# Nanobody substitutions against a Phyllobacterium DUF695 protein

The target was a DUF695 domain-containing protein from Phyllobacterium.

Target sequence: MSMEYWVHLNEISDDIIPDMISELNKFEMTCEIYPGFSFSKHSGFLPFKFRLSNPKLDILKNKDLVSGFELYVEDFEPEDADWFSPEDLARLSEFKKTVSIRFAASDSFQLRFADLTSAVIAKLTGGPRSFDEDVDYDTSTIADKSWEDLKHWENSIADDDWRYYEFQGWH

Starting nanobody (numbered sequentially, not by an antibody scheme): QLQLVESGGGLVQAGGSMRLSCAASGTIDSLFVGWHRQAPGKQRELVAKILVSIAIYDDSVKGRFTISRDNTKNTVYLQMNSLKVEDTAVYYCAAWKFSDDEPAYWGQGTQVTVSS

A model of the two together, with the target as the first chain:
Amino acid sequence: MSMEYWVHLNEISDDIIPDMISELNKFEMTCEIYPGFSFSKHSGFLPFKFRLSNPKLDILKNKDLVSGFELYVEDFEPEDADWFSPEDLARLSEFKKTVSIRFAASDSFQLRFADLTSAVIAKLTGGPRSFDEDVDYDTSTIADKSWEDLKHWENSIADDDWRYYEFQGWH
Amino acid sequence: QLQLVESGGGLVQAGGSMRLSCAASGTIDSLFVGWHRQAPGKQRELVAKILVSIAIYDDSVKGRFTISRDNTKNTVYLQMNSLKVEDTAVYYCAAWKFSDDEPAYWGQGTQVTVSS
Repeated sequence: MSMEYWVHLNEISDDIIPDMISELNKFEMTCEIYPGFSFSKHSGFLPFKFRLSNPKLDILKNKDLVSGFELYVEDFEPEDADWFSPEDLARLSEFKKTVSIRFAASDSFQLRFADLTSAVIAKLTGGPRSFDEDVDYDTSTIADKSWEDLKHWENSIADDDWRYYEFQGWH
Repeated sequence: QLQLVESGGGLVQAGGSMRLSCAASGTIDSLFVGWHRQAPGKQRELVAKILVSIAIYDDSVKGRFTISRDNTKNTVYLQMNSLKVEDTAVYYCAAWKFSDDEPAYWGQGTQVTVSS
């Protein structure tokens, strides 16, 4: 079972990518997106190289890590999205596309990247973010709220339950 | 070992509402916690699960059921509205790590019966 954020919008431009990375770097990491990424061409897994600023676990200090999520830019079909309330569906139907960010549990950092990247895209575009029937229209605050929840969650993970991958180059 | 105890089940008329509770014996902050149900003669199926603030529902219950958690009480709730006869089942609370494919901890179950 995959987990998926949507950002509802009408268009998205690669021009936001520098600001997107700048925003992500506010969250106790420095990251680089896959150099070949473009919103118009991308389909599938999107990797980020990153380094944690002050990791809880010593084994993560000074390591270049890799994580990410699947990203798709798709047409929004309101007739196929009957889990939204009628009120939400009416409001969301003004948006013709979604940026779909789908993540899995293959490593412990996918949730951080999926949640924060979708939140940052919502902030930069003004597009509402949804997860299943839950819709957040207050796009300027999603990333900060997400970060508070993510910090709590990451701090609650037992030391031996962490799963991570070291960056081995762009392939 | 983490123990999960369900409560709140019973008999309700179709169209009615019911709230199930799942109390955990320890912290569930890092875990998926979810509800599965098993109708007579059927396989156990996932109804809803929650991780952090992210709630995920089976299509058959979207818009009618709401899962929530209170980490200060180590408790997860399932609010069930607009109940249908086909919602009749034993409801089980379950928990698992983010990285796991299947639940590691199960409650004993609570019966929900929806009468027409």

All structures and binding effects described here were computed, and none was measured.

## CDR1, CDR2 and the target's aromatic residues

The first mutant, Asp29Tyr, replaced a CDR1 aspartate that lay against target His152 and hydrogen-bonded to it. The modelled interaction got weaker than with the starting design, which remained the parent sequence. The mutant could not be placed reliably on the target, so loss of that hydrogen bond was only a possible cause.

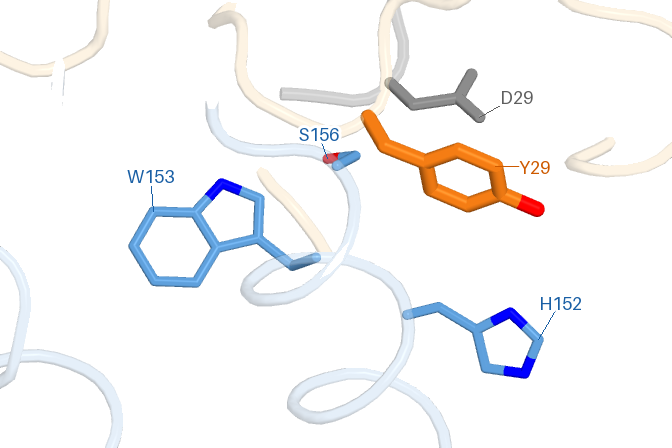
Asp29Tyr, with the old side chain in gray, the new one in orange, and target His152, Trp153 and Ser156 in blue. These views use one predicted model apiece and draw its polar contacts as dashes; the description keeps to bonds found in a majority of the models.

Phe32Met changed a CDR1 ring that only grazed target Met3. Computed binding went down, and no dependable complex emerged. So faint a contact hardly explained the result, although the ring may have supported the nanobody's own loops.

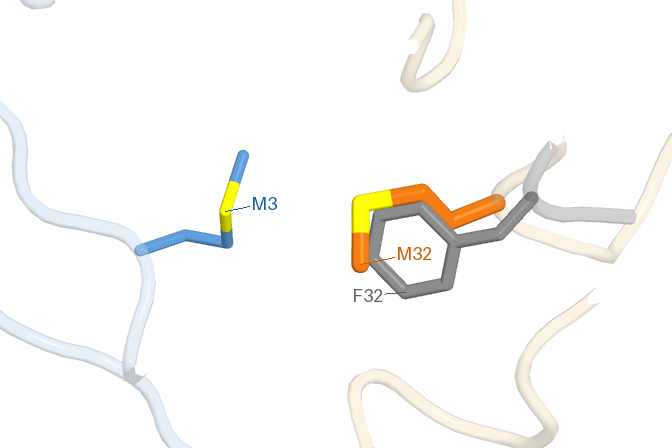
Phe32Met beside target Met3.

In CDR2, Ile56Tyr replaced a side chain resting against target Met1, Met3 and Phe131. Predicted binding stayed about the same, and isoleucine was retained. The tyrosine gave up those hydrophobic contacts and merely brushed target Asp132, and the contacts did not show why this cost so little.

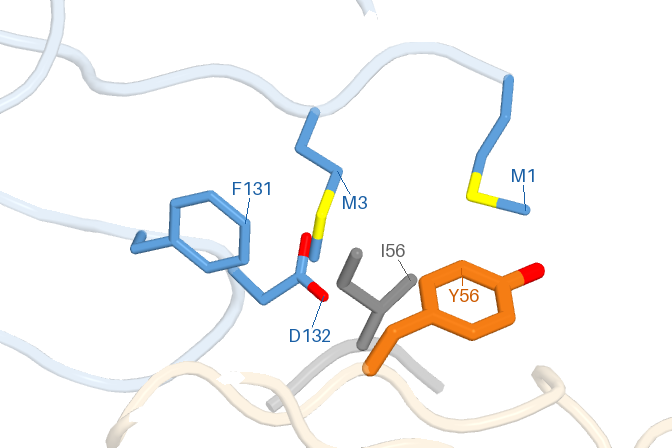
Ile56Tyr with target Met1, Met3, Phe131 and Asp132.

Val52Trp/Ala55Tyr/Ile56Ser/Lys97His changed Ile56 again, along with Val52, which touched target Asp149 and Trp153, and Ala55, which skimmed target Phe131, Asp132 and Asp134. Lys97 in CDR3 had formed a salt bridge with target Asp161. This mutant came out behind in the prediction. Its placement was uncertain, and possible crowding by the new rings could not be separated from loss of the isoleucine or the lysine's charge.

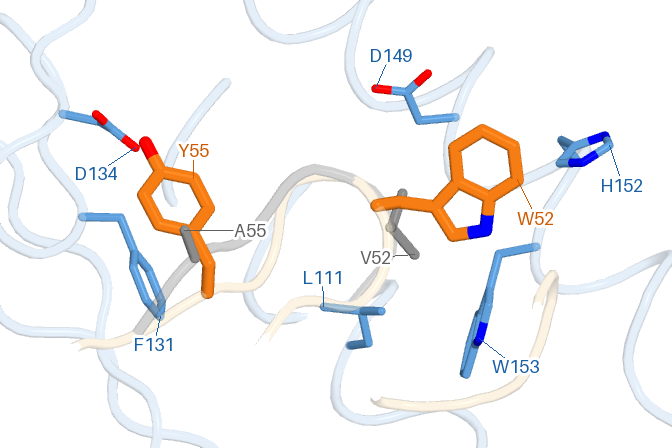
Val52Trp and Ala55Tyr laid onto the parent's pose, near target Phe131, Asp134, Asp149 and Trp153.

Next came Ser30Leu/Ser53Thr/Phe98Ile/Ser99Ile. Ser30 had made a backbone hydrogen bond with target Trp153 and sat against Ser156 and Ile157, while Phe98 nestled among target Met3, Phe103, Ala105 and Trp153. Ser53 had lightly touched target Asp149, as Ser99 had target Ala105 and Arg163. The combination was predicted to weaken binding. No trustworthy pose resulted; removing the Phe98 ring from its hydrophobic surroundings was one plausible cause among several.

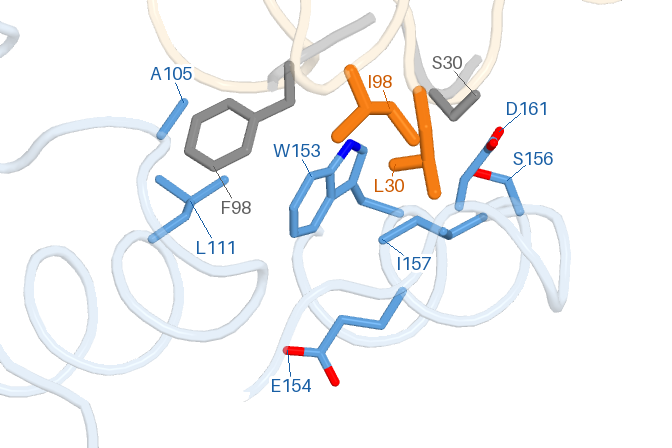
Phe98Ile and Ser30Leu superimposed on the parent's pose, with target Ala105, Trp153, Ser156 and Ile157.

## CDR2 between target Glu133 and Trp153

Tyr57Arg replaced a CDR2 tyrosine that made only glancing contact with target Asp132 and Glu133. Computed binding went up sharply, and this mutant became the parent sequence. Arg57 lay along target Glu133 and formed salt bridges with both Glu133 and Asp134, while the nanobody's framework Gly63 gained a backbone hydrogen bond to Glu133. A long, positively charged side chain probably suited this run of carboxylates much better than a neutral ring.

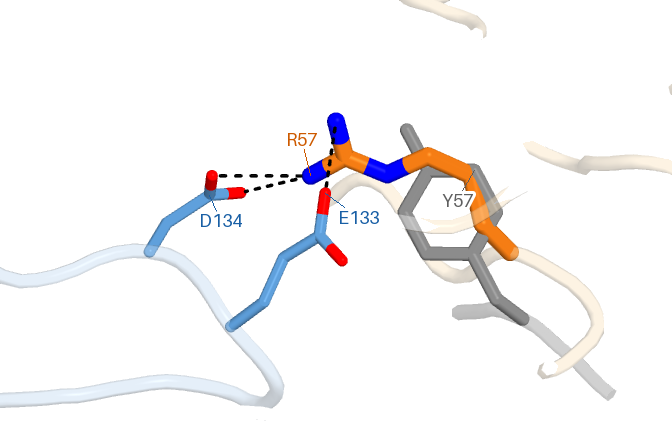
Tyr57Arg with target Glu133 and Asp134.

Leu51Phe enlarged a CDR2 residue that leaned on target Trp153. The modelled interaction got much weaker. Phe51 kept that contact and also reached target Leu111, but nanobody Ser30 lost its backbone hydrogen bond to Trp153 and its contact with target Ile157, and framework Lys62 left target Trp83. The larger ring may have shifted the nanobody, gaining local contact at the expense of the wider fit.

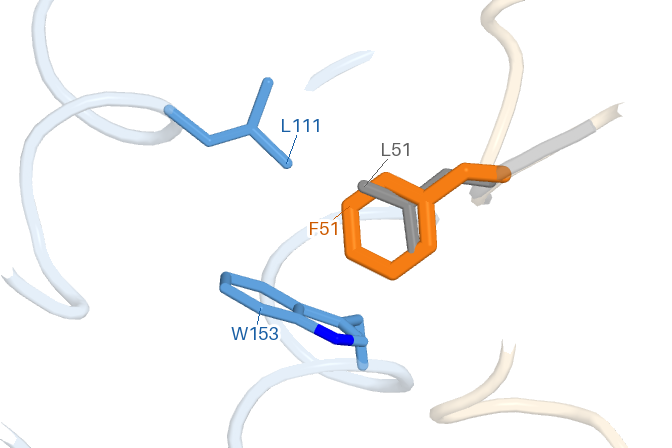
Leu51Phe with target Leu111 and Trp153.

Asp29Ser/Phe32Tyr/Arg57Asn/Ser99Gln altered the hydrogen-bond partner of target His152, the arginine bridging target Glu133 and Asp134, and the lightly engaged Phe32 and Ser99. It fell far behind in the prediction, without a credible bound arrangement. Asparagine cannot form salt bridges, which made position 57 a likely contributor, though its share was not isolated.

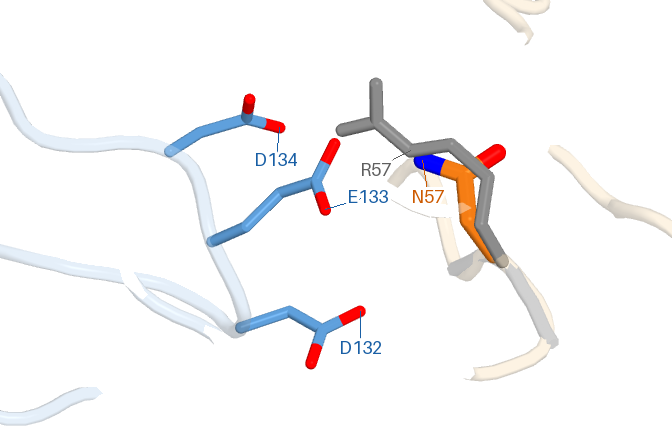
Arg57Asn laid onto the parent's pose, beside target Asp132, Glu133 and Asp134.

## CDR3 and the neighbouring loops

Ser99Leu changed only the CDR3 serine at the fringe of target Ala105 and Arg163. The mutant was predicted to bind more tightly and became the parent sequence, now carrying Arg57 and Leu99. The leucine settled against target Asp107 and Arg163, although nanobody Lys62 lost contact with target Trp83. Even charged residues offer nonpolar surface along their carbon chains, and leucine probably covered some that serine was too short to reach.

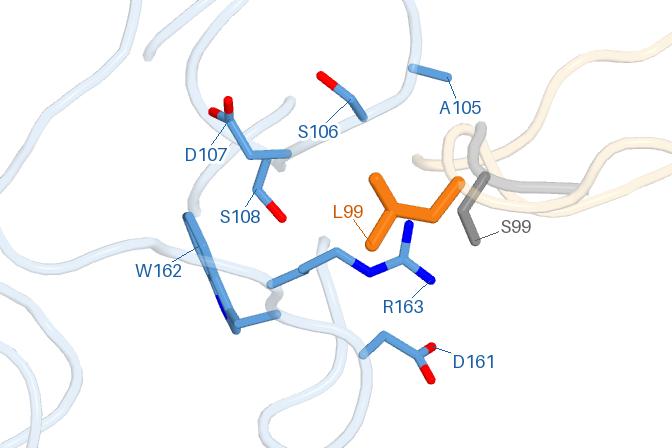
Ser99Leu among target Ala105, Asp107, Trp162 and Arg163.

Val52Ala/Ile54Leu/Ile56Phe/Leu99Ser combined reversal of that substitution with changes in CDR2. There, Val52 had touched target Asp149 and Trp153, Ile54 target Phe131, and Ile56 target Met1, Met3 and Phe131. Computed binding went down. Ser99 returned to marginal contact and Ala52 no longer reached Asp149, whereas Leu54 added target Tyr5 and Phe56 kept the isoleucine's partners. Nanobody Ser53 gained a hydrogen bond to Asp149, and Lys62 regained target Trp83. The shortened side chains at 52 and 99 may have outweighed these gains.

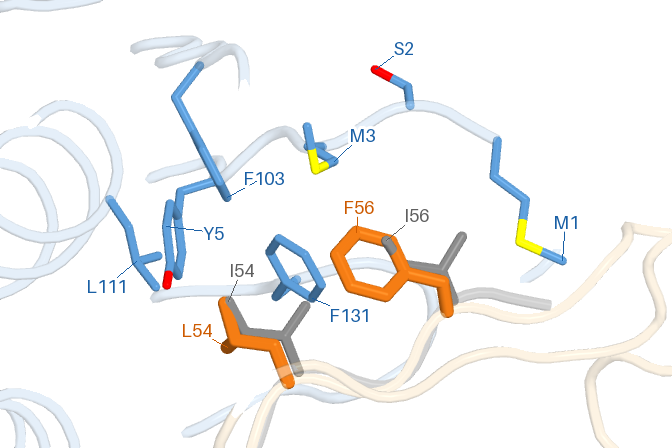
Ile56Phe and Ile54Leu with target Met1, Met3, Tyr5 and Phe131.

## The Trp153 helix and the Phe131 to Asp134 stretch

Ser30Met/Leu51Met/Val52Ile/Ala55Tyr changed three nanobody residues around target Trp153, plus the alanine at the edge of target Phe131, Asp132 and Asp134. In this parent, Ser30 had backbone hydrogen bonds to both target Trp153 and Ser156. The set was predicted to weaken binding greatly. No reliable complex was available to inspect, so crowding from the added bulk remained a conjecture.

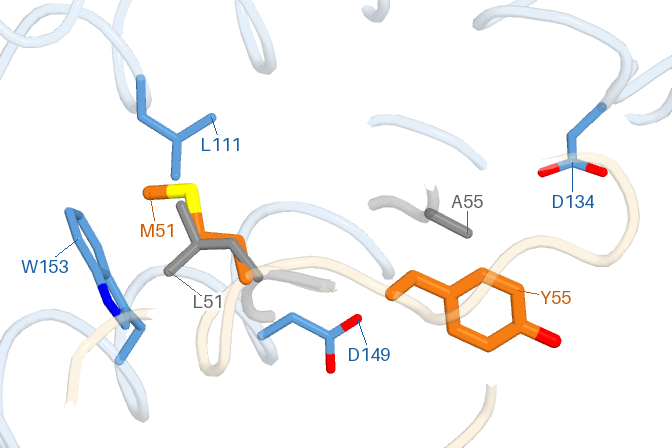
Ala55Tyr and Leu51Met overlaid on the parent's pose, with target Leu111, Asp134, Asp149 and Trp153.

Arg57Tyr restored the starting residue in place of the arginine paired with target Glu133 and Asp134. Computed binding dropped steeply, and the nanobody no longer had a well-defined position on the target. This single reversal supported the inference that the salt bridges anchored the interface, even with Leu99 present.

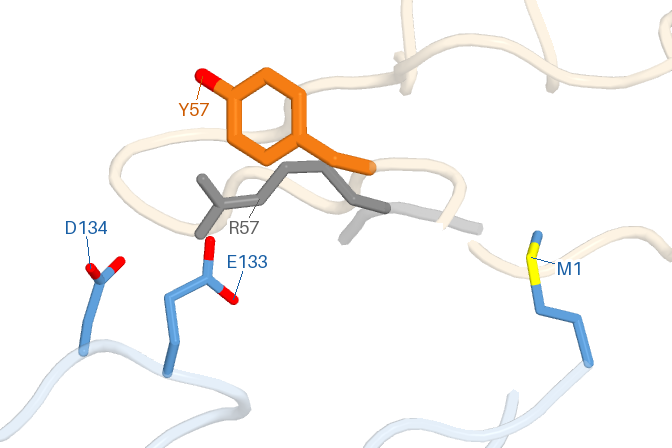
Arg57Tyr with target Met1, Glu133 and Asp134.

Ser30Tyr/Lys49Met/Leu51Phe/Lys97His replaced two neighbours of target Trp153, Ser30 and Leu51, together with Lys49, which had no persistent contact, and Lys97, the salt-bridge partner of target Asp161. The mutant was predicted to bind much more weakly. Tyr30 kept the backbone hydrogen bond to Trp153 but lost the one to target Ser156, and His97 held Asp161 by a hydrogen bond in place of the salt bridge. Met49 reached target Met1, and Phe51 again reached target Leu111. Leu51Phe had been costly alone and probably contributed here.

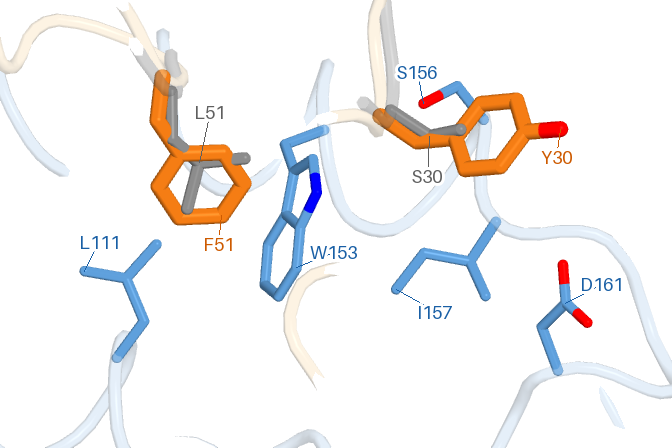
Ser30Tyr and Leu51Phe with target Leu111, Trp153, Ser156 and Ile157.

Asp29Gln put a longer, neutral side chain where aspartate had hydrogen-bonded to target His152. The modelled interaction got weaker. Gln29 left the histidine and rested against target Ser156. Together with the tyrosine result, this suggested that a short carboxylate had the reach and chemistry that His152 favored.

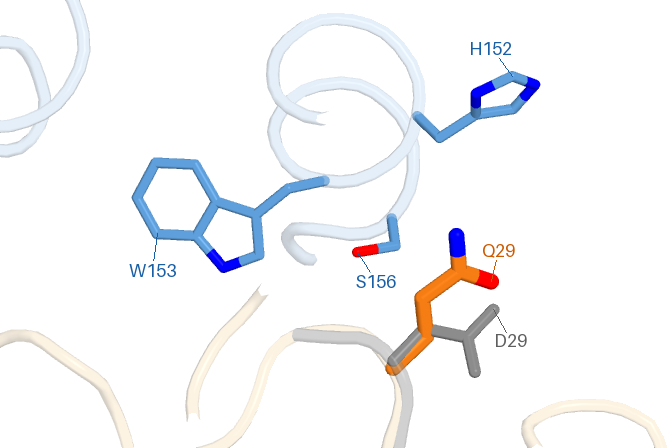
Asp29Gln near target His152, Trp153 and Ser156.

Ile56Ser placed a small polar residue where isoleucine had covered target Met1, Met3 and Phe131. It came out far behind in the prediction. Ser56 traded those contacts for a hydrogen bond to target Asp132. Elsewhere on the nanobody, Leu51 switched from target Trp153 to Met3, Phe32 met target Leu111 and Trp153, and Leu99 lost target Asp107 and Arg163. Since tyrosine had been tolerated in an earlier parent, position 56 seemed to need bulk more than isoleucine specifically.

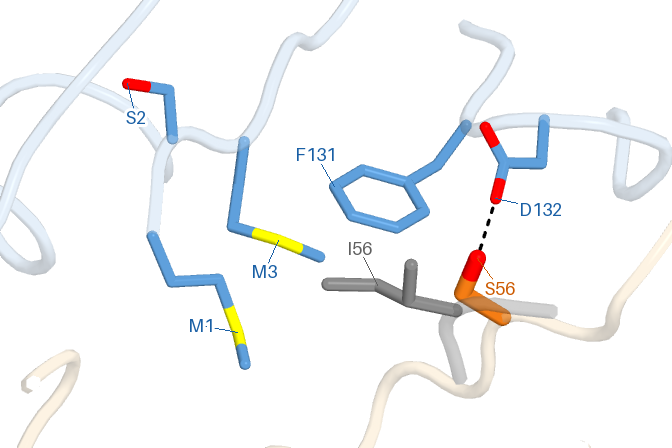
Ile56Ser with target Met1, Met3, Phe131 and Asp132.

Val52Ile/Ser53Asn/Ile54Leu/Ala104Gly changed three consecutive CDR2 residues and a CDR3 alanine with no lasting target contact. Val52 had rested on target Asp149 and Trp153, Ser53 had grazed Asp149, and Ile54 had touched target Phe131. The combination was predicted to strengthen binding, and all four substitutions joined the parent sequence.

Ile52 and Asn53 kept their predecessors' partners, Gly104 stayed unengaged, and Leu54 added target Tyr5. Nanobody Phe32 now pressed against target Met3, and Arg57 gained a salt bridge and a backbone hydrogen bond to target Asp132. Modest reshaping may have seated CDR2 better, but no single substitution could be credited, and Ile52 and Leu54 had each appeared in a losing combination.

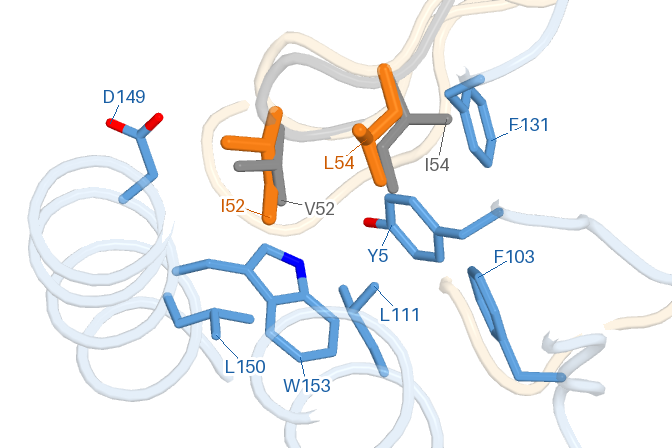
Ile54Leu and Val52Ile with target Tyr5, Phe131, Asp149 and Trp153.

Ile52Arg introduced a positive charge where isoleucine lay against target Asp149 and Trp153. Computed binding went down. Arg52 nevertheless kept both contacts, added target Leu150 and formed salt bridges with target Asp115 and Asp149, so the contacts alone did not explain the outcome. Stripping water from a charged group in partly hydrophobic surroundings may have cost more than the bridges returned.

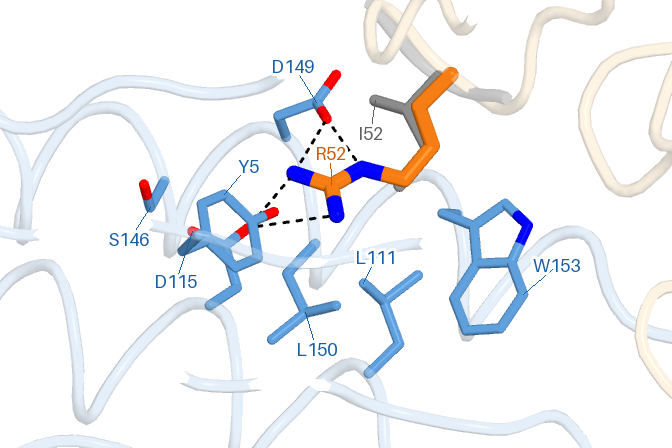
Ile52Arg with target Asp115, Asp149, Leu150 and Trp153.

## CDR2 and CDR3 together

Ile52Gly/Arg57Lys/Phe98Tyr/Leu99Thr changed the same isoleucine and the arginine that bridged target Asp132, Glu133 and Asp134. In CDR3, Phe98 had touched target Phe103, Ala105 and Trp153, and Leu99 target Asp107 and Arg163. The mutant was predicted to bind more weakly.

Gly52 made no lasting contact, Lys57 bridged only Glu133, and nanobody Asp29 lost its hydrogen bond to target His152. Tyr98 exchanged Phe103 for target Ser108 and hydrogen-bonded to the backbone of target Ala104 and Leu111. Thr99 kept the leucine's partners and added a backbone hydrogen bond to Arg163, while Asn53 gained a hydrogen bond to target Asp149. These new polar contacts apparently did not make up for the lost packing and charge pairing.

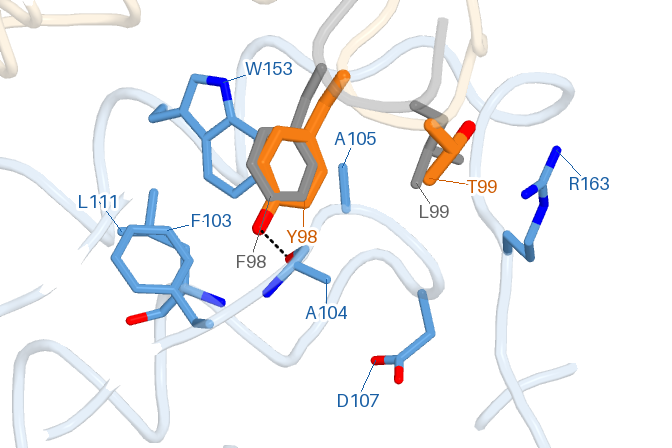
Phe98Tyr and Leu99Thr with target Phe103, Ala104, Asp107, Leu111, Trp153 and Arg163.

## The whole interface

The best design carried Val52Ile/Ser53Asn/Ile54Leu/Tyr57Arg/Ser99Leu/Ala104Gly. It came out far ahead of the starting nanobody in the prediction, and its interface was modelled with confidence.

Final sequence: QLQLVESGGGLVQAGGSMRLSCAASGTIDSLFVGWHRQAPGKQRELVAKILINLAIRDDSVKGRFTISRDNTKNTVYLQMNSLKVEDTAVYYCAAWKFLDDEPGYWGQGTQVTVSS

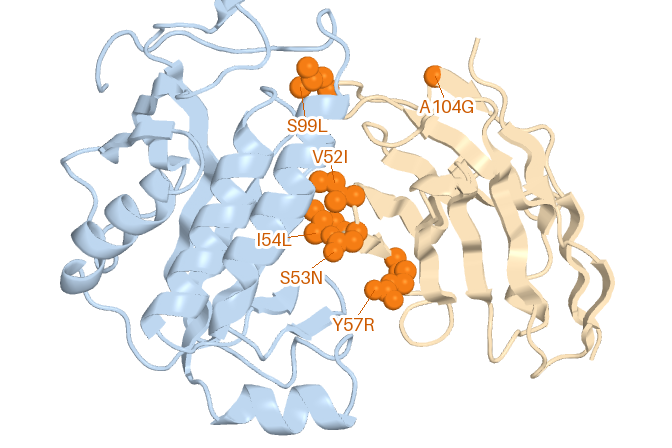
The final complex, with the target in pale blue, the nanobody in pale orange and the side chains that differ from the start as orange spheres.

Above all, the predictions favored arginine at binder position 57, facing the target's acidic Asp132, Glu133 and Asp134, with framework Lys62 and Gly63 alongside. Nearby they favored medium-sized aliphatic side chains: Leu51 and Ile52 on target Trp153, Leu54 on target Tyr5 and Phe131, and Ile56 on target Met3 and Phe131, although position 56 also tolerated tyrosine.

In CDR1, aspartate was preferred at 29 opposite target His152, and the small Ser30 kept its backbone hydrogen bonds to the same helix. In CDR3, leucine was preferred over serine at 99, against target Asp107 and Arg163. The best design also retained aromatic Phe98 among target Phe103, Ala105 and Trp153, and positive Lys97 opposite target Asp161. Positions 30, 97 and 98 were changed only in combinations, so their requirements were less certain.

The predictions argued against removing Arg57, replacing Asp29, putting methionine at 32, enlarging Leu51 to phenylalanine, shrinking Ile56 to serine or placing arginine at 52. Extra contacts did not by themselves raise computed binding, and the favored designs added them while keeping hold of both the target's acidic stretch and its Trp153 helix.